The starting design is a 116-residue nanobody directed at a C_GCAxxG_C_C family protein from Eggerthella. All structures and binding outcomes here come from prediction, not experiment.

Target sequence: MGDKAKEAVRLYAKGCTCAQSVLVPFADELGLDEDAALKLAEGYGGGFAATQEMCGAMVSATAIVSHRYSTGVPGDLEGRAVVFGKVRAALGEFEQKYHGVTCFDVLKGERPVPFKCAEKVKDAALIVEKMQKESDAATA

Starting nanobody: QVQLQESGGGLVQPGGSLRLSCAASGDTSDLVFQGWYRQSPGKQRELVATINLRDATYHVYSVKGRFTISRENAKNAWYLQMNSLKPEDTGVYYCHALDLDVRESWGQGTQVTVSS

The two are predicted to dock like this:
């Protein structure tokens, strides 16, 4: 298991939301200090403030992927297509394992409780780490 | 590998108290959540209480205010203090741990019976 994924699980066990847990290990890469990353990500927990919408771990994974691969140029449709393609690949990998991408579907309609999403936090961080490793190897 | 062993179960009258203990042995350094589950007759195993790395606790609604999870890191042990016991608390109680690799460990279970 990669360093980012282990740190994500440790943060989750310290009380971070699933979204905070995935985002914070990548904070340096995002140009954020830890406090800023924690504040930015907190509200996506429980699938957007416990409404069980989009999985908060995958929201953070999407943010990291977007930041790494975006050109940052508004209207750059070619660059956008690259980012959308990578995000769709990440969501597809997650969905293959959990048969859904919402907090509701991932928990099979159960209420979120502490530790229940440790595996989802781990997997979201691993998906990002794997994507970045493969991307780095392709440009070497 | 982590091995978990429960103790402290038994027969008690309604309104009584029991304290369950879980002793962990083996490679315990990576445990990140410790907790208790129970299985009542004819039901699925359910979470009772859990404690995280910062001693924050969670208790399910049906036991909140009556049961208290605690932990002694120096002894690799955690506990469930069960007060004001009711017949519906009858079941097999399992200690549970989750490690940093998201691997679960379970004890063999201890019987708690609450009857008059």
């Amino acid at each position: 298991m990669g360093d980012k994924a282990k740190e994500a699980v440790r943060l989750y066990a310290k009380g971070c939301t699933c979204a905070q847990s995935v985002l914070v290990p990548f904070a340096d890469e995002l140009g954020l200090d830890e406090d800023a990353a924690l504040k930015l990500a907190e509200g996506y927990g429980g699938g957007f403030a416990a409404t069980q919408e989009m999985c908060g771990a995958m929201v953070s994974a999407t943010a990291i992927v977007s930041h790494r691969y975006s050109t940052g140029v508004p209207g750059d449709l070619e660059g956008r297509a690259v980012v959308f393609g990578k995000v769709r690949a990440a969501l597809g990998e997650f969905e293959q394992k959990y048969h859904g991408v919402t907090c509701f579907d991932v928990l099979k309609g159960e209420r979120p409780v502490p530790f229940k999403c440790a595996e989802k936090v781990k997997d979201a961080a691993l998906i990002v780490e794997k994507m970045q490793k493969e991307s780095d190897a392709a440009t070497a | 590998q982590v091995q978990l062993q429960e103790s402290g179960g038994g027969l008690v009258q309604p309104g009584g108290s029991l304290r369950l203990s879980c002793a962990a042995s083996g490679d315990t350094s990576d445990l990140v959540f410790q907790g208790w589950y129970r299985q009542s007759p004819g039901k699925q195993r359910e979470l009772v209480a859990t404690i995280n790395l910062r001693d924050a606790t969670y208790h399910v609604y049906s036991v909140k205010g009556r049961f208290t999870i605690s932990r002694e890191n120096a002894k690799n042990a955690w506990y469930l203090q069960m007060n004001s016991l009711k017949p519906e608390d009858t079941g097999v109680y399992y200690c549970h741990a989750l490690d940093l690799d998201v691997r679960e460990s379970w004890g063999q279970g201890t019987q708690v019976t609450v009857s008059s």

Numbering runs sequentially along each chain, not by an antibody scheme. The nanobody covers two helical stretches of the target, K6 to K14 and A118 to K122, and the loop from R111 to F115. Binder residues F33, Y37, L47, H96 and L98 gather around the target's F115. CDR2 hydrogen-bonds to the backbone of target A13, while CDR3 reaches across to both helices. Each mutant is compared with the baseline, the best design so far.

Q: Binder F33 in CDR1 rests on target Y12, A13 and F115, and L100 in CDR3 on V9 and R10. Is the interaction likely to be reinforced by F33→Y/L100→V?

A: Yes, likely reinforced, and this mutant becomes the baseline. Y33 lets go of Y12, while V100 adds K6. Target R10 gains a salt bridge with binder D30 and contacts with V32 and L53. Better engagement of R10 may explain the gain, though neither change is tested alone.

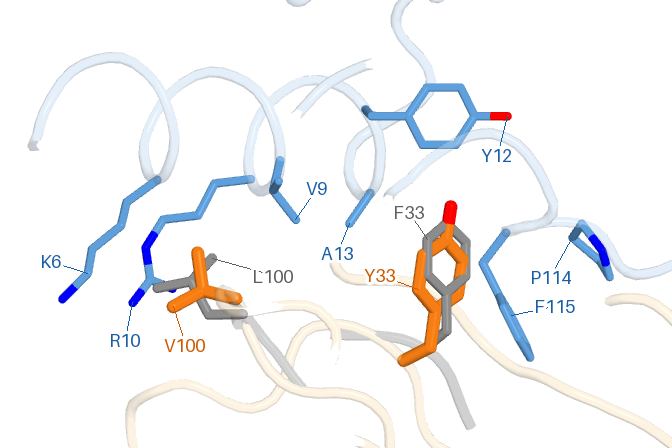
F33→Y/L100→V near target K6, V9, R10, A13 and F115, with old side chains gray, new ones orange and target residues blue. Here and below, any dashes link polar atoms that lie close in one sampled model; the text goes by what most predictions agree on, which may be fewer bonds.

Q: In CDR3, V102 nestles against target V9, A118, E119 and K122, while E104 only grazes R111 and F115. Would V102→W/E104→F bind better or worse than the baseline?

A: Far worse, by prediction, with no reliable placement on the target. Tryptophan may be too bulky for the space between the helices, though F104 could also contribute.

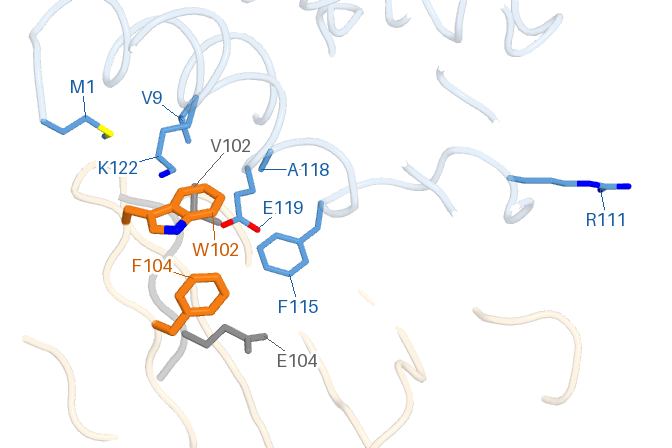
V102→W/E104→F near target V9, R111, F115, A118, E119 and K122.

Q: T50 in CDR2 touches target P114, and V102 sits between the helices. Might T50→W/V102→R be expected to bind more poorly?

A: Yes, much poorer binding is expected, and the docking is uncertain. Both changes enlarge small interface residues, so crowding is plausible. Arginine would also bring positive charge near target K122.

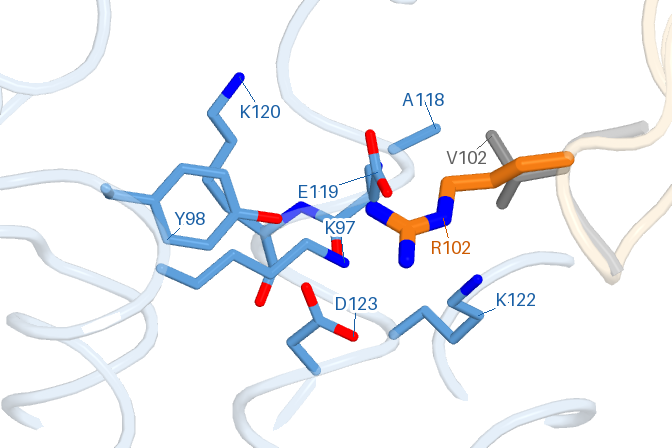
V102→R laid onto the earlier design's pose, near target A118, E119, K120, K122 and D123.

Q: D101 in CDR3 touches target M1, and its neighbor V102 contacts V9, A118, E119 and K122. Does D101→E/V102→H weaken or strengthen predicted binding?

A: It weakens it greatly. E101 forms a salt bridge with target K6, but H102 loses V9, and binder H96 leaves F115. With every larger residue at 102 appearing in a poor mutant, histidine is the likelier cause.

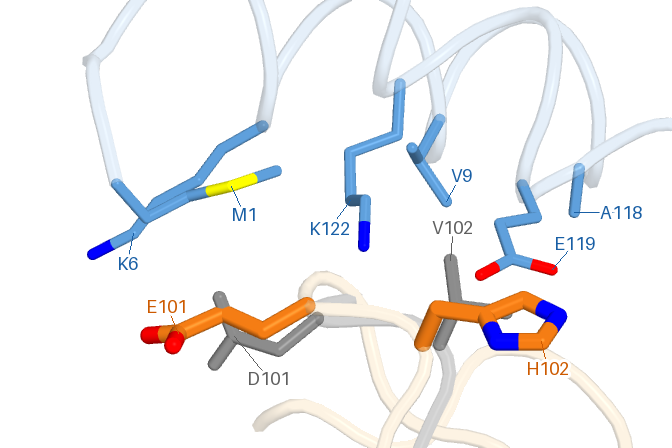
D101→E/V102→H near target M1, K6, V9, A118, E119 and K122.

Q: S29 in CDR1 brushes target R10, and L98 in CDR3 leans on F115. Is S29→T/L98→F likely to reinforce the interaction?

A: No, it is likely to undermine it severely. T29 makes no lasting contact. F98 adds target A118, but binder V32 loses R10, Y33 loses A13 and T50 loses P114. The larger ring may push its neighbors off the surface.

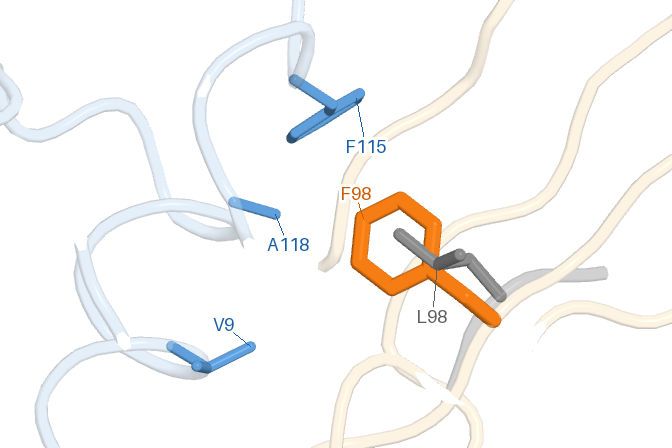
L98→F near target V9, F115 and A118.

Q: In CDR2, L53 lies against target R10, A13 and K14 and shares a backbone hydrogen bond with A13, while R54 touches K14. Would L53→M/R54→W fare better or worse?

A: It is predicted to bind far worse, and no convincing complex emerges. Flexible methionine and bulky tryptophan may disturb the loop's fit against the helix end, but their effects cannot be separated.

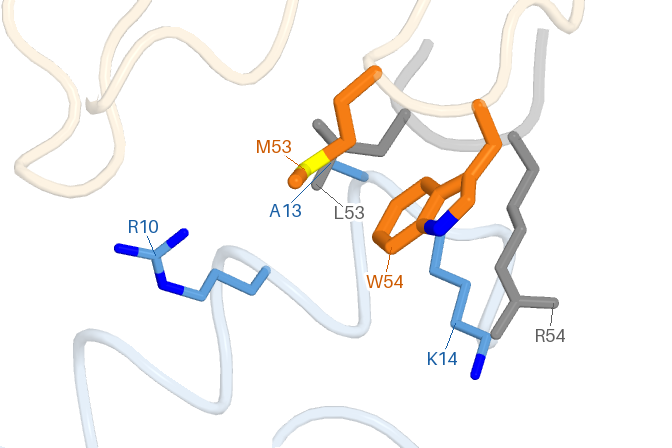
L53→M/R54→W near target R10, A13 and K14.

Q: Q34 in CDR1 has no consistent target contact, and D101 touches M1. Might Q34→E/D101→E bind more poorly?

A: No, it should bind better, and it becomes the baseline. E34 stays off the target and E101 still touches M1, so the contacts do not explain the gain. Added negative charge may suit this lysine- and arginine-rich face. The result also points to H102 as the problem in the earlier E101 mutant.

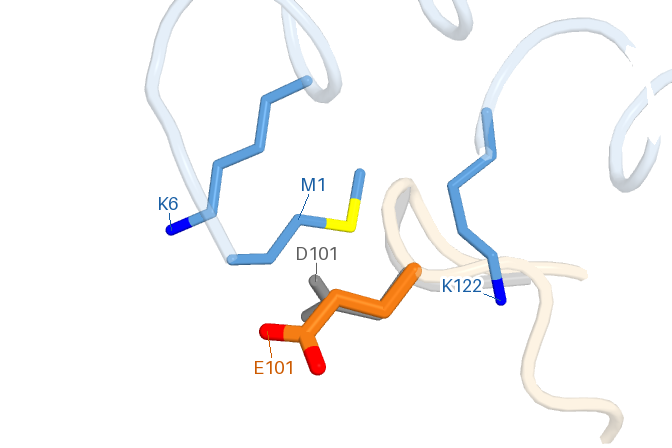
D101→E near target M1, K6 and K122.

Q: Y33 contacts target A13 and F115, and R54 contacts K14. Does Y33→R/R54→E weaken or strengthen binding?

A: The prediction is that it weakens it. R33 keeps only F115, and E54 touches K14 without forming a salt bridge. Binder V32 trades R10 for F115, T50 loses P114, and H96 loses F115. Arginine probably covers this nonpolar patch less well than a ring does, though E54 may share the blame.

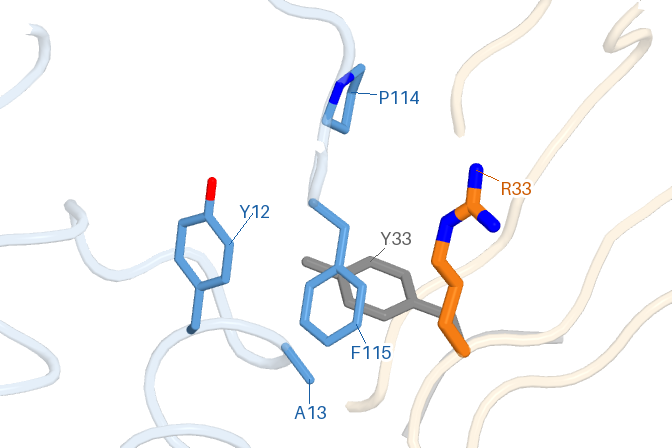
Y33→R near target Y12, A13, P114 and F115.

Q: Y33 sits on target A13 and F115, and N52 in CDR2 touches A13 and hydrogen-bonds to its backbone. Is the interaction likely to be reinforced by Y33→W/N52→D?

A: Yes, likely reinforced, making this the new baseline. W33 spans Y12, A13 and F115, while D52 stays against A13 without the hydrogen bond. The broader ring may cover the patch more fully, although D52 could also help.

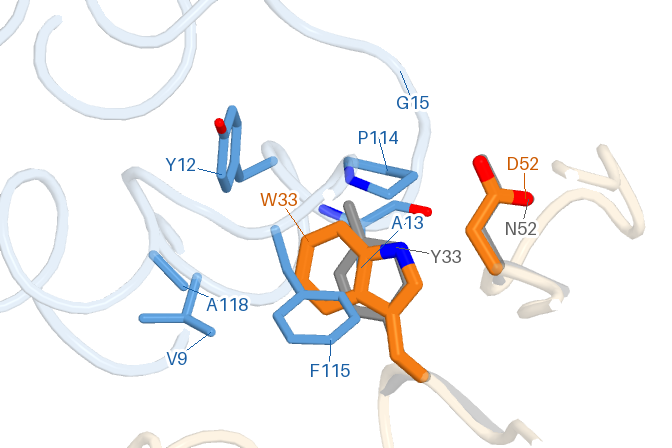
Y33→W/N52→D near target Y12, A13, P114 and F115.

Q: Y58 in CDR2 rests on target P114, and L98 on F115. Would Y58→R/L98→R bind better or worse than the baseline?

A: Far worse in the model, which cannot place it with confidence. Both changes put charge against nonpolar rings, probably a poor exchange for hydrophobic contact.

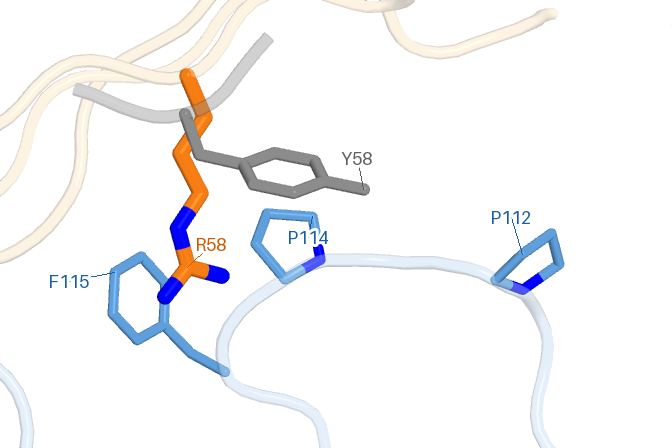
Y58→R near target P112, P114 and F115.

Q: W33 covers target Y12, A13 and F115, and V102 meets V9, A118, E119 and K122. Might W33→F/V102→A be expected to bind more poorly?

A: Yes, poorer binding is expected. F33 keeps the same partners, but A102 falls short of V9. Binder Y37 and L47 gain F115 while L98 loses it, and L53 loses R10. Both smaller side chains may leave space unfilled.

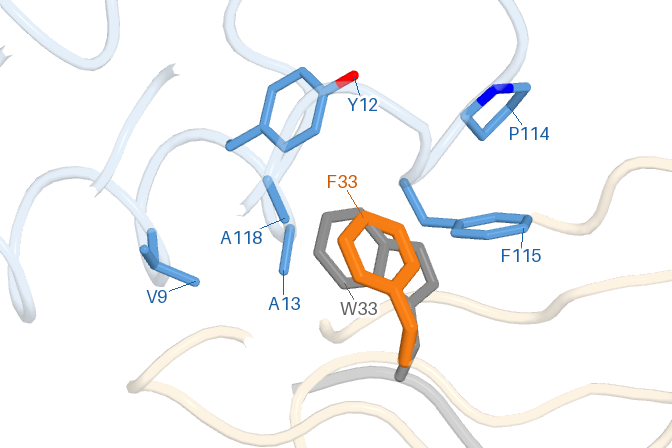
W33→F near target Y12, A13 and F115.

Q: W33 and D52 both touch target A13, and W33 also reaches Y12 and F115. Does W33→L/D52→P weaken or strengthen predicted binding?

A: It weakens it sharply. L33 loses Y12, P52 shifts from A13 to F115, and the salt bridge from binder D30 to R10 disappears. Leucine offers less surface, and proline may reshape CDR2.

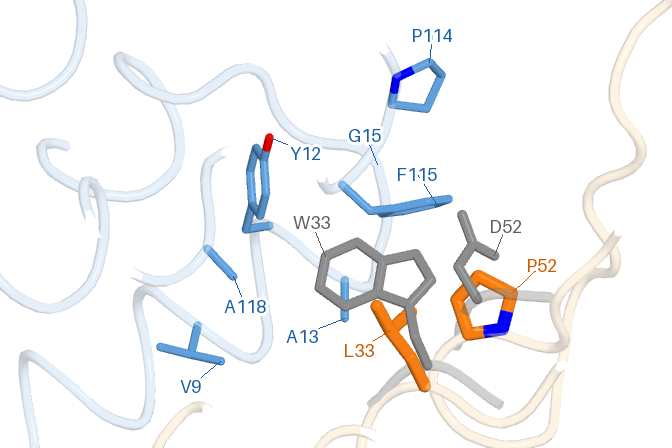
W33→L/D52→P near target Y12, A13, P114 and F115.

Q: L98 touches target F115, and in the current baseline E101 reaches both M1 and K6. Is L98→I/E101→D likely to reinforce the interaction?

A: No, it likely leaves it about as is, and the baseline stays. I98 keeps F115, D101 retains only M1, and binder W33 adds A118. Isoleucine seems an adequate substitute, and the length of the acid at 101 may matter little, unless the changes offset each other.

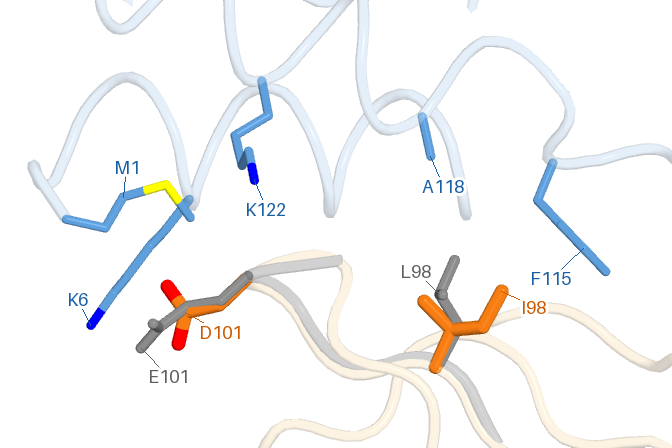
L98→I/E101→D near target M1, K6 and F115.

Q: L53 contacts target R10, A13 and K14, with a backbone hydrogen bond to A13, and R54 lies against K14. Would L53→I/R54→E bind better or worse?

A: Worse, according to the prediction. I53 loses both R10 and the hydrogen bond, perhaps because branching next to the backbone alters the fit. E54 again touches K14 without a salt bridge.

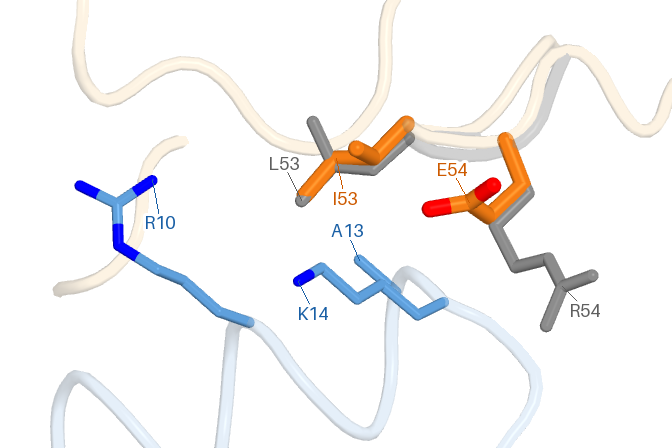
L53→I/R54→E near target R10, A13 and K14.

Q: In CDR1, D30 forms a salt bridge with target R10, and V32 touches R10 and A13. Might D30→A/V32→L bind more poorly?

A: Yes, it should bind much more poorly. A30 has no stable contact. L32 adds V9, but binder D52 leaves A13, and L53 loses R10 and its hydrogen bond. The missing charge, crowding by leucine, or both could be responsible.

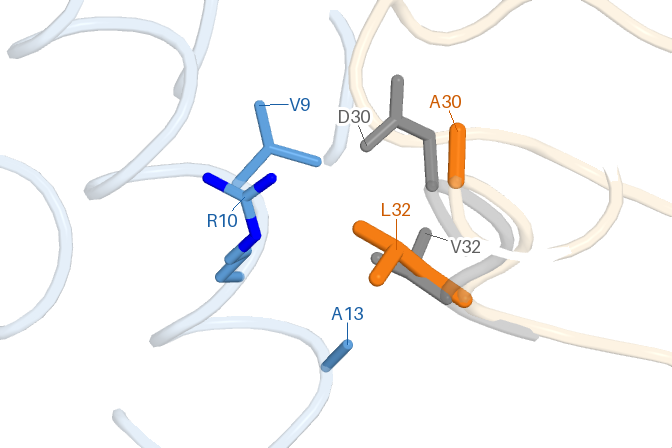
D30→A/V32→L near target V9, R10 and A13.

The best design overall carries F33→W/Q34→E/N52→D/L100→V/D101→E. It is predicted to bind far better than the starting nanobody, with a confidently modelled interface.

Final sequence: QVQLQESGGGLVQPGGSLRLSCAASGDTSDLVWEGWYRQSPGKQRELVATIDLRDATYHVYSVKGRFTISRENAKNAWYLQMNSLKPEDTGVYYCHALDVEVRESWGQGTQVTVSS

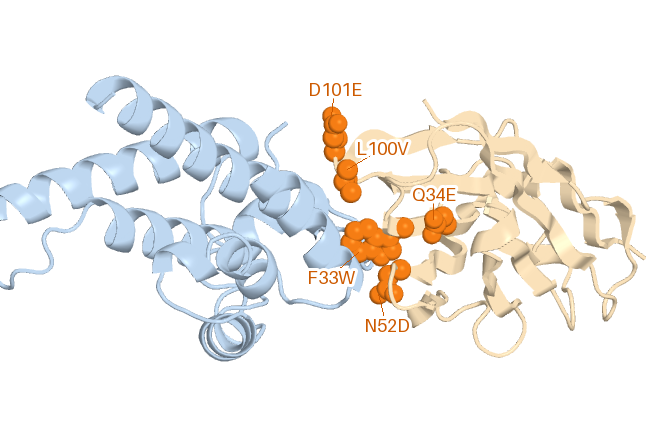
The final complex, with the target pale blue, the binder pale orange and side chains that differ from the start as orange spheres.

Because the changes come in pairs, preferences at single positions are inferences. The predictions favor hydrophobic cover over target Y12, A13, P114 and F115. That means a broad aromatic ring at binder position 33, with tryptophan in the best design, and leucine or isoleucine at 98, supported by T50, Y58 and H96. Along the target's first helix, they favor an acid at binder position 30 to pair with R10, valines at 32 and 100, and L53, with its backbone hydrogen bond to A13, beside R54. Position 101 appears to accept either acid, while 102 seems to need a compact nonpolar residue that still reaches target V9, as valine does.

The predictions argue against extra bulk at binder positions 32, 50, 98 and 102, arginine facing the target's P114 and F115, and proline at 52. Acids at 34 and 52 accompany gains, but glutamate at 54 appears only in poorer mutants, so negative charge is no general remedy on this positively charged face.